# Designing an Antibody Fv Against Archaeal SepF, One Substitution at a Time

The target is the cell division protein SepF from Archaea, possibly a single domain of it, and the binder is an antibody Fv made of a VH and a VL domain.

Target sequence: MDLDLSDYEEVVENEPAEMYIRIAELNNLNDIPDLKKEIYNGNMLLVDISLIKQDKFNLDRAIKELKQVVEDTHGDIAGIGEDQIILAPMGVRINRSKIIGAKK

Starting binder, VH then VL: VH: QVQLVQSGAEVKKPGSSVKVSCKASGGTLSIRLISWVRQAPGQGLEWMGSIFALLGTPNYAQKFQGRVTITADESTSTAYMELSSLRSEDTAVYYCARAPPLSLRHWGQGTLVTVSS VL: DIQMTQSPSSVSASVGDRVTITCRASQGVSNLLNWYQQKPGKAPKLLIYATSLLQSGVPSRFSGSGSGTDFTLTISSLQPEDFATYYCQQYDGKYTFGQGTKVEIK

In silico complex, binder last:
């Protein structure tokens, strides 16, 4: 059974937005400037860190830099599962409690 | 494109109050910081205060604490700045500006407030 | 409160000149340092945000750099439309503007 949201996507693409959720894959430290720019522009990020996790040194440096830009802009940052982080600009807070979902 | 449209120029007497409006179109106030900045004739830019409409909490410059009130009405996408106990040195152009997140990217056209007897 | 001091207060320059404006904070500030251009009778216009990022539609002859207490705006080759007053601005929970630098035709 396939879910098809393409009809909805077509409608949404024709409407400009005040804020976007940008999707990114973090591969190395050279990606960090583009991620910071999105936060400075007032967008949210969903970042997959699965490829950089094996390089603990660079992962730690990347997370430190992302935490710094979030702190500077009064935004928020949180992990989602094991391989993703979400970053939010000022005015957006990440609620760490699930609204739907068992304690399990 | 976001546009900020401010209320018209005002002439006020010393000791009175002024309330300037700033209406957003092409965007919303609720998820962005709205700031008020004034400029006296021949002078630089001076921040007065800001509000985050979703949170309803204003932050004021110390110089204006006690004289300025900044509010927002989300239903009309309009922010307001009220300055009380006006003096001649309050004669200035008053700007509203909207930031994503903290650079003032969109500015209103300015509202001249003249305080004279 | 943090104070922002611009140098020079004014500069007289010719078209094609390189112009450098400095902005000094009274204590260390974050990279949330912005630059604005203002022409007489008009609202300020954002040029540079976050120290070095160019606002959309701003010519590449404008650039920004710096960190800590010392920041610069550079116009590599001054054009006729660049004669204006320039302001730096920091944010640390409060907005603080520099006093402005007027760039005038020589």
């Amino acid at each position: 059974m396939d879910l098809d949201l393409s009809d909805y996507e077509e409608v949404v693409e024709n409407e400009p937005a005040e804020m976007y959720i940008r999707i990114a894959e973090l591969n190395n430290l050279n990606d960090i400037p583009d991620l910071k720019k999105e936060i400075y522009n007032g967008n949210m990020l969903l970042v997959d860190i699965s490829l950089i996790k094996q390089d603990k040194f660079n992962l730690d440096r990347a997370i430190k830099e992302l935490k710094q830009v979030v702190e500077d802009t009064h935004g928020d940052i949180a992990g989602i599962g094991e391989d993703q982080i979400i970053l939010a600009p000022m005015g957006v807070r990440i609620n760490r409690s699930k609204i739907i979902g068992a304690k399990k | 494109q976001v546009q900020l449209v401010q209320s018209g120029a005002e002439v006020k007497k010393p000791g009175s109050s002024v309330k300037v409006s700033c209406k957003a179109s092409g965007g919303t106030l609720s998820i962005r910081l709205i700031s008020w900045v004034r400029q006296a004739p021949g002078q630089g830019l001076e921040w007065m205060g800001s509000i985050f409409a979703l949170l309803g909490t204003p932050n004021y410059a110390q110089k204006f604490q006690g004289r300025v009130t900044i509010t927002a009405d989300e239903s009309t996408s309009t922010a307001y700045m009220e300055l009380s106990s006006l003096r001649s040195e309050d004669t200035a152009v008053y700007y509203c500006a909207r930031a994503p997140p903290l650079s003032l990217r969109h500015w209103g056209q300015g509202t001249l407030v003249t305080v004279s007897s | 409160d943090i104070q922002m001091t611009q140098s020079p207060s004014s500069v007289s320059a010719s078209v094609g000149d390189r112009v450098t404006i400095t902005c000094r904070a009274s204590q260390g500030v974050s990279n949330l340092l912005n630059w604005y251009q203002q022409k007489p009778g008009k609202a300020p216009k954002l040029l540079i945000y976050a120290t070095s990022l160019l606002q959309s539609g701003v010519p590449s002859r404008f650039s920004g750099s710096g960190s800590g207490t010392d920041f610069t705006l550079t116009i590599s080759s001054l054009q006729p439309e660049d004669f204006a007053t320039y302001y730096c601005q920091q944010y640390d929970g409060k907005y603080t503007f520099g006093q402005g630098t007027k760039v005038e035709i020589k």

Residues are numbered sequentially along each chain, not by an antibody numbering scheme. The structures and the effects on binding described here all come from computation, not from measurement, and real binding may differ.

## The site

The target surface combines helical residues (Lys37, Ile39, Tyr40, Asn41, Asp72, Thr73) with loop residues (Glu18, Met19, Gly42, His74, Pro89, Met90, Gly91). It offers an exposed aromatic ring at Tyr40, a greasy patch around Met90, and charges at Glu18, Asp72 and Lys37.

In the starting model, CDR-H1 of the VH ran along Glu18, Met19 and Gly42, while Leu33 and Phe52 met Met90. CDR-H3 supplied a salt bridge from Arg98 to Glu18, a hydrogen bond from Arg105 to Asn41, and packing by Pro101 and Leu102. The VL gathered around Tyr40 through Leu32, Tyr49, Ala50 and Leu53. This starting design was the first reference. Each round tried one substitution on the reference of the moment.

## Round 1: VH R32S

Arg32 sits in CDR-H1. Its side chain hydrogen-bonded to the backbone of target Glu18 and Gly42, and it also packed against Gly42. Serine is much shorter and carries no charge.

Modeling suggested that, upon R32S, the binder lost a great deal of affinity for the target, so the reference stood. The model no longer settled on a confident placement for the binder. Serine is probably too short to replace arginine's contacts with both residues.

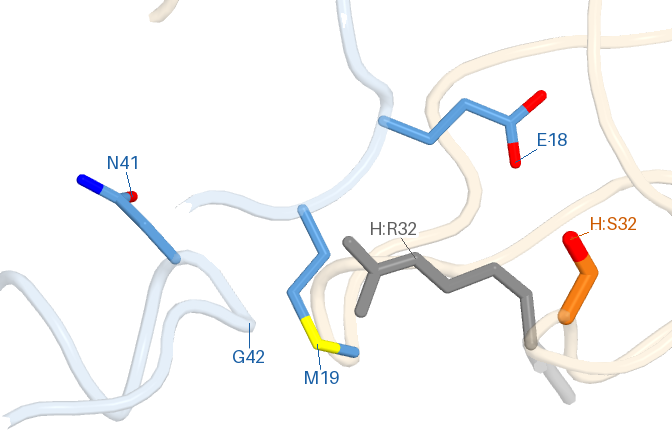
VH R32S beside target residues Glu18, Met19, Asn41 and Gly42, with the old side chain in gray, the new one in orange and the target in blue. Here and below, any dashes link polar atoms that lie close in one sampled model; the text goes by what most predictions agree on, which may be fewer bonds.

## Round 2: VH P101D

Pro101, in CDR-H3, lay against four target residues: Tyr40, Asn41, Gly42 and Thr73. Aspartate exchanged a compact nonpolar ring for a negative charge.

Per the model, binding after P101D moved sharply downward relative to the reference, which was kept. Again no reliable binding arrangement emerged. A likely reason is that a charged group is poorly suited to a spot where a nonpolar side chain had been packing.

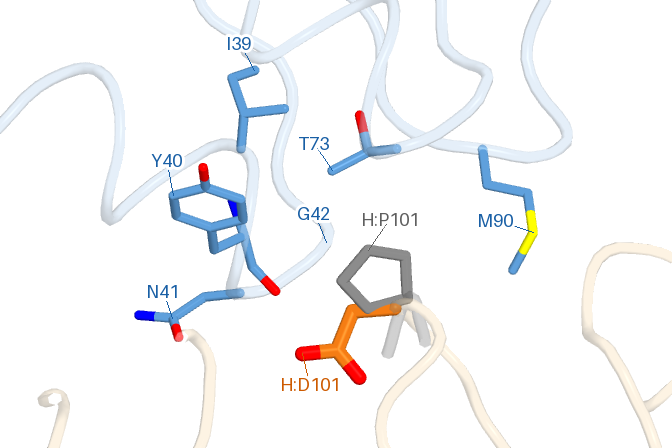
VH P101D beside target residues Ile39, Tyr40, Asn41, Gly42, Thr73 and Met90.

## Round 3: VL A50G

Ala50 belongs to CDR-L2, where its small side chain packed on target Tyr40. Glycine removes just that methyl group.

The A50G variant was likely to bind the target far less avidly than the reference, and it was not carried forward. The predicted complex lost its definition. Losing the methyl group takes away some packing on Tyr40, but that one contact does not readily explain so large a predicted drop.

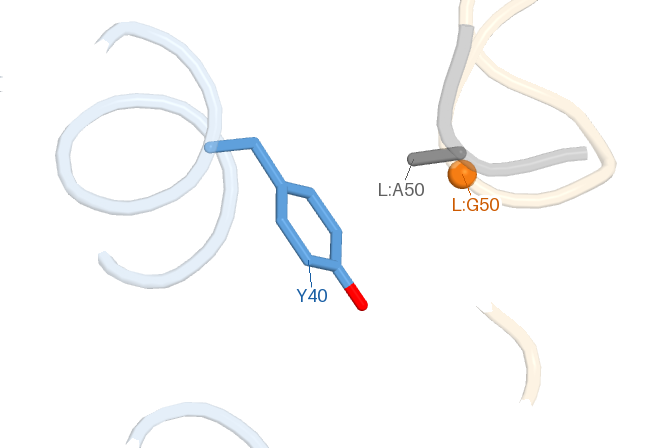
VL A50G beside target residue Tyr40.

## Round 4: VL Y49I

Tyr49 is a framework residue next to CDR-L2. It packed on target Tyr40 and Asn41 and hydrogen-bonded to Asn41. Isoleucine is still hydrophobic but has neither an aromatic ring nor a hydroxyl group.

Modeling suggested that, upon Y49I, the binder lost much of its affinity for the target, leaving the reference in place. The model gave no trustworthy position for the new side chain against the target. Greasiness alone was probably not enough to stand in for tyrosine here.

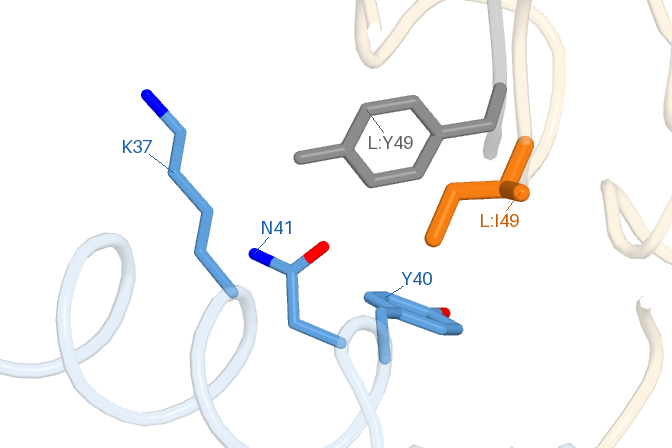
VL Y49I beside target residues Lys37, Tyr40 and Asn41.

## Round 5: VL Y49Q

The same tyrosine, with the same contacts to Tyr40 and Asn41, was next replaced by glutamine, which can hydrogen-bond but has no ring.

Per the model, binding after Y49Q moved far downward relative to the reference, which did not change. As with isoleucine, the interface could not be placed with confidence. The two replacements differ in polarity but both lack the aromatic ring, so the ring is a plausible part of what this position needs.

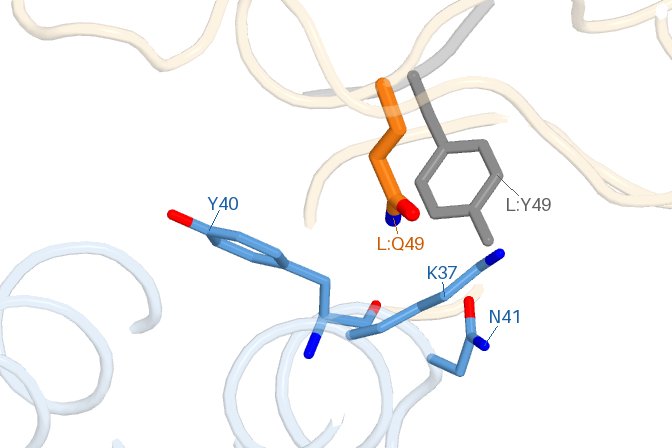
VL Y49Q beside target residues Lys37, Tyr40 and Asn41.

## Round 6: VH T28S

Thr28, in CDR-H1, hydrogen-bonded to target Glu18 through its own backbone, and its side chain packed on the same residue. Serine keeps the hydroxyl group and drops a methyl.

The T28S variant was likely to bind the target about as well as the reference, and the reference was retained. The backbone hydrogen bond persisted, the packing by residue 28 disappeared, and neighboring VH Ile31 now packed on Glu18. Because the surviving bond comes from the backbone, the side chain probably matters little.

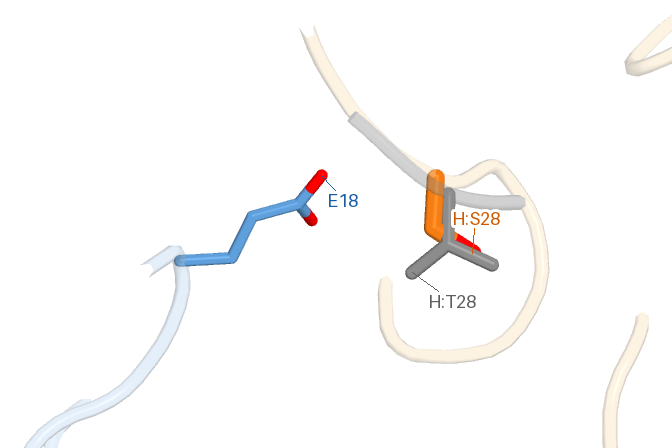
VH T28S beside target residue Glu18.

## Round 7: VL L53D

Leu53, in CDR-L2, packed on target Lys37 and Tyr40. Aspartate offered a negative charge near the lysine at the cost of a hydrophobic side chain.

Modeling suggested that, upon L53D, the binder lost affinity for the target, and the substitution was dropped. Asp53 still lay against Lys37, but no salt bridge appeared and the packing on Tyr40 was gone. Elsewhere, VH Pro100 gained packing on Asn41 while VH Thr28 lost its packing on Glu18. The lost hydrophobic contact with Tyr40 probably outweighed any benefit from opposite charges.

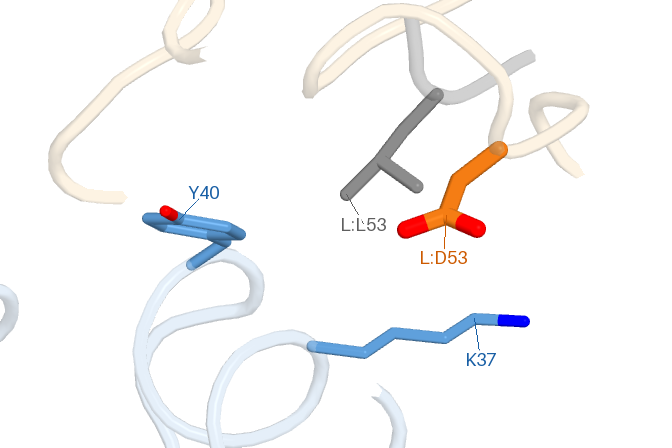
VL L53D beside target residues Lys37 and Tyr40.

## Round 8: VH L102V

Leu102, in CDR-H3, packed on target Thr73 and Met90. Valine is also hydrophobic but slightly smaller.

Per the model, binding after L102V moved upward relative to the reference, so this variant became the new reference. Curiously, Val102 made only a faint contact with Met90. The contacts do not explain the predicted gain; they show only that the smaller side chain was tolerated.

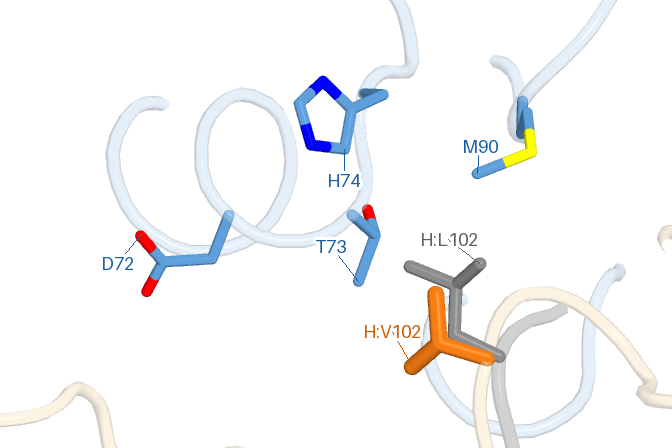
VH L102V beside target residues Asp72, Thr73, His74 and Met90.

## Round 9: VL N31K

Asn31, in CDR-L1, hydrogen-bonded to target Tyr40. Lysine is longer and positively charged.

The N31K variant was likely to bind the target less avidly than the reference, which therefore kept Asn31. Lys31 was left with marginal contact to Tyr40, although VL Tyr91 gained packing on Met90. Loss of the hydrogen bond is the likeliest cause.

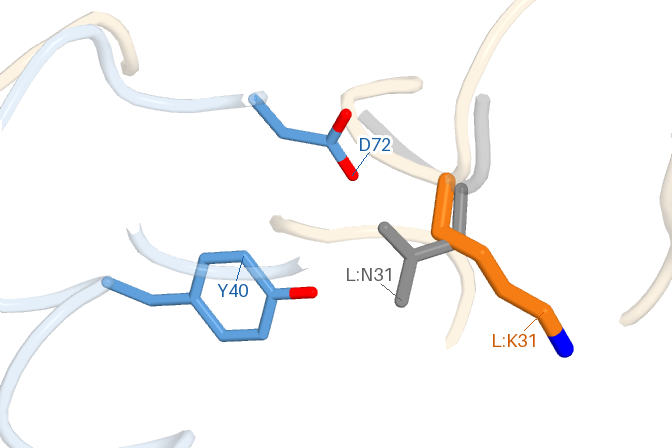
VL N31K beside target residues Tyr40 and Asp72.

## Round 10: VH T28S

The threonine-to-serine change was now tested alongside Val102. In this reference, Thr28 made only its backbone hydrogen bond to Glu18.

Modeling suggested that, upon T28S, the binder retained its affinity for the target, and Thr28 stayed. The same backbone bond was present with serine, consistent with a side chain of little importance.

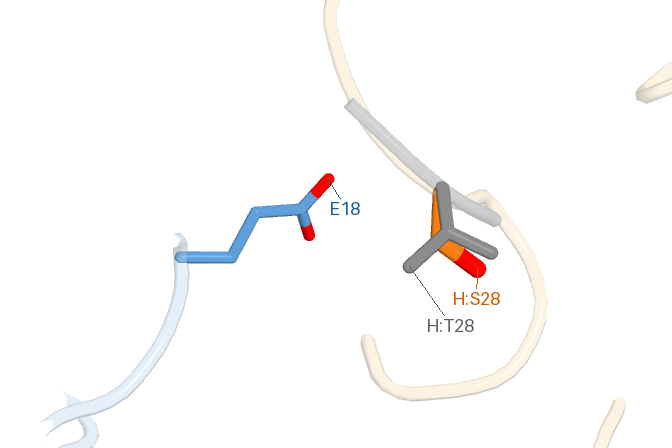
VH T28S, with Val102 present, beside target residue Glu18.

## Round 11: VH L33P

Leu33, in CDR-H1, packed on target Met90. Proline is nonpolar too, but more compact and more rigid.

Per the model, binding after L33P moved upward relative to the reference, and the substitution was carried forward with L102V. Pro33 still packed on Met90, while VH Leu54 gained contact with Gly91 and VH Pro101 with Met90. These added nonpolar contacts may account for the predicted improvement.

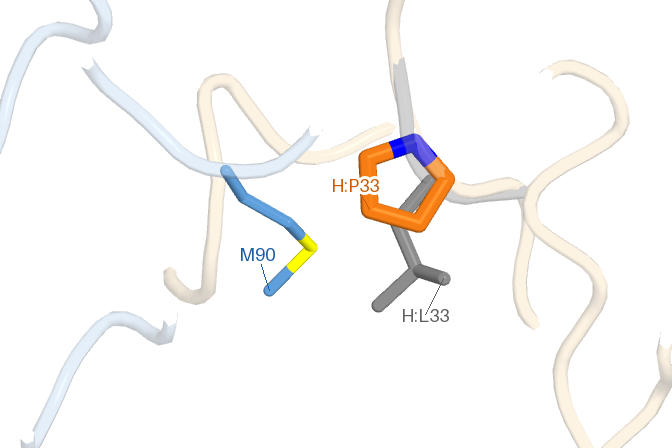
VH L33P beside target residue Met90.

## Round 12: VH T28S

Serine was tried at position 28 once more, now with Pro33 and Val102 in place. Thr28 again contributed its backbone hydrogen bond to Glu18.

The T28S variant was likely to bind the target about as well as the reference, which was left as it was. The bond to Glu18 survived, though VH Leu54 lost its packing on Gly91. That loss evidently carried little weight in the prediction.

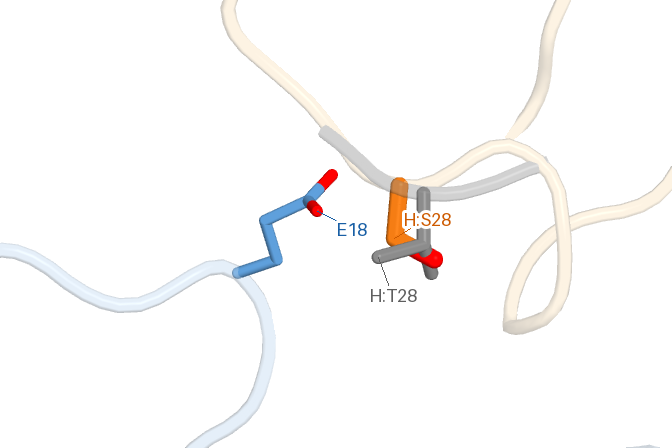
VH T28S, with Pro33 and Val102 present, beside target residue Glu18.

## Round 13: VH P100V

Pro100, in CDR-H3 just before the important Pro101, touched target Tyr40, Asn41 and Gly42 only lightly. Valine is nonpolar as well, but lacks proline's ring.

Modeling suggested that, upon P100V, the binder gained affinity for the target, and the reference now took on Val100. The new side chain's own contacts were just as light. Its neighbors changed more: Pro101 gained packing on Asn41 and Gly42 but lost it on Met90, and the Arg105 side chain gained a hydrogen bond to the backbone of Tyr40. The benefit may therefore be indirect, through the rest of the loop.

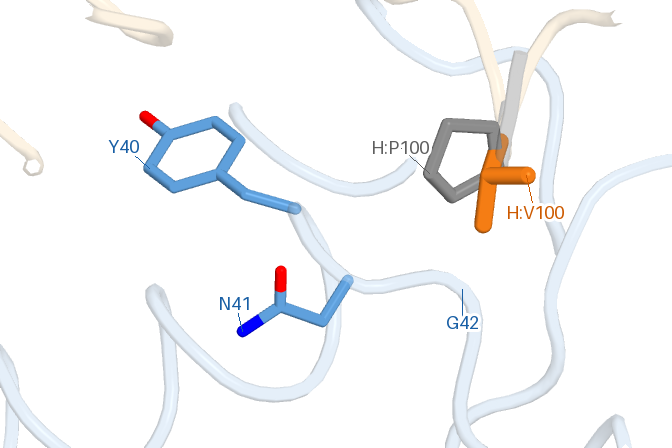
VH P100V beside target residues Tyr40, Asn41 and Gly42.

## Round 14: VH T28S

Position 28 was revisited with all three accepted substitutions present. Thr28 still held Glu18 by its backbone hydrogen bond.

Per the model, binding after T28S moved neither up nor down relative to the reference, so threonine remained. The backbone bond was again unchanged, as expected if the side chain adds little.

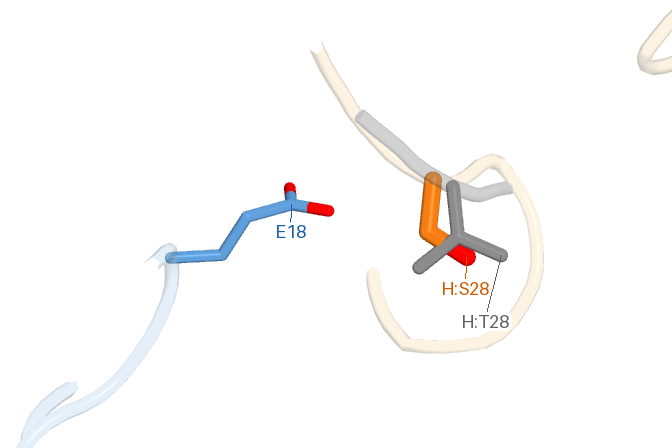
VH T28S, with Pro33, Val100 and Val102 present, beside target residue Glu18.

## Round 15: VL Y91M

Tyr91, in CDR-L3, both hydrogen-bonded to target His74 and packed on it. Methionine is hydrophobic and flexible, with no ring or hydroxyl group.

The Y91M variant was likely to bind the target far less avidly than the reference, and it was set aside. Met91 held no steady contact with the target. VH Pro101 lost its packing on Tyr40 and Thr73, and Arg105 its bond to the Tyr40 backbone, while VH Val102 gained packing on Tyr40. Methionine probably could not replace tyrosine's polar and aromatic contact with His74.

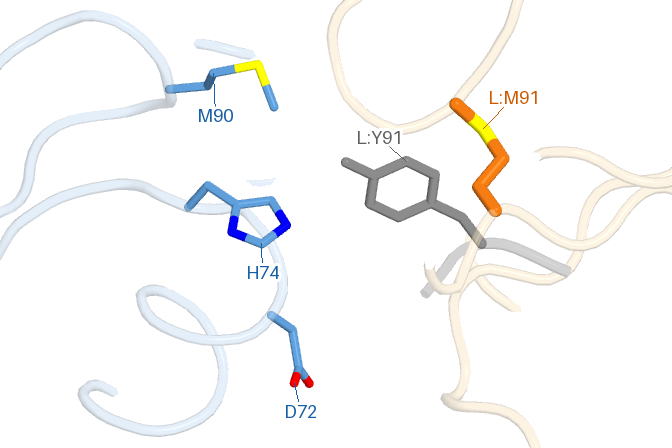
VL Y91M beside target residues Asp72, His74 and Met90.

## The final design

The best design carried three VH substitutions, L33P, P100V and L102V, and was predicted to bind far better than the starting one.

Final binder, VH then VL: VH: QVQLVQSGAEVKKPGSSVKVSCKASGGTLSIRPISWVRQAPGQGLEWMGSIFALLGTPNYAQKFQGRVTITADESTSTAYMELSSLRSEDTAVYYCARAVPVSLRHWGQGTLVTVSS VL: DIQMTQSPSSVSASVGDRVTITCRASQGVSNLLNWYQQKPGKAPKLLIYATSLLQSGVPSRFSGSGSGTDFTLTISSLQPEDFATYYCQQYDGKYTFGQGTKVEIK

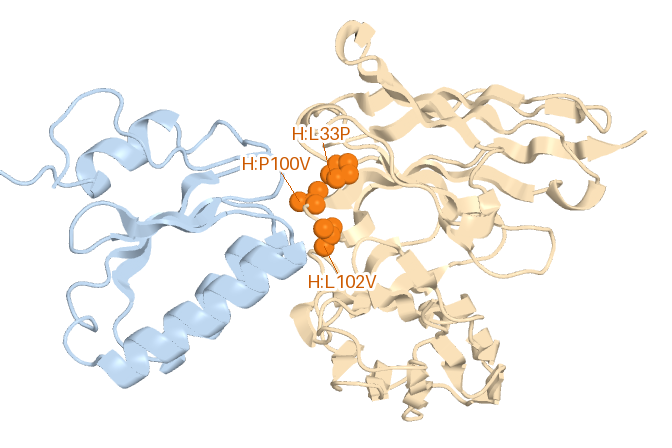
The whole final complex, with the target in pale blue, the binder in pale orange and the side chains that differ from the start as orange spheres.

## What this target wants from a binder

The predictions favor a VL that surrounds Tyr40 with fitting, mostly nonpolar side chains. Tyrosine at VL 49 should stay, since neither a greasy nor a polar replacement without a ring sufficed. Alanine at 50 was preferred to glycine, and leucine at 53 to aspartate, even with Lys37 nearby. Asparagine at 31 was preferred to lysine, and tyrosine at 91 looked valuable for reaching His74.

On the VH, the predictions favor the long, hydrogen-bonding arginine at 32 and a nonpolar proline at 101, where a negative charge should be avoided. Position 28 accepted threonine or serine equally in every background tried, so effort is better spent elsewhere. Compact nonpolar residues were favored at 33, 100 and 102, though the reason is clearest at 33 and unexplained at 102.

Arg98 facing Glu18, Arg105 near Asn41, and Phe52 against Met90 and Gly91 also look sensible in the final model, but no substitution tested them. Their importance remains an inference from contacts alone.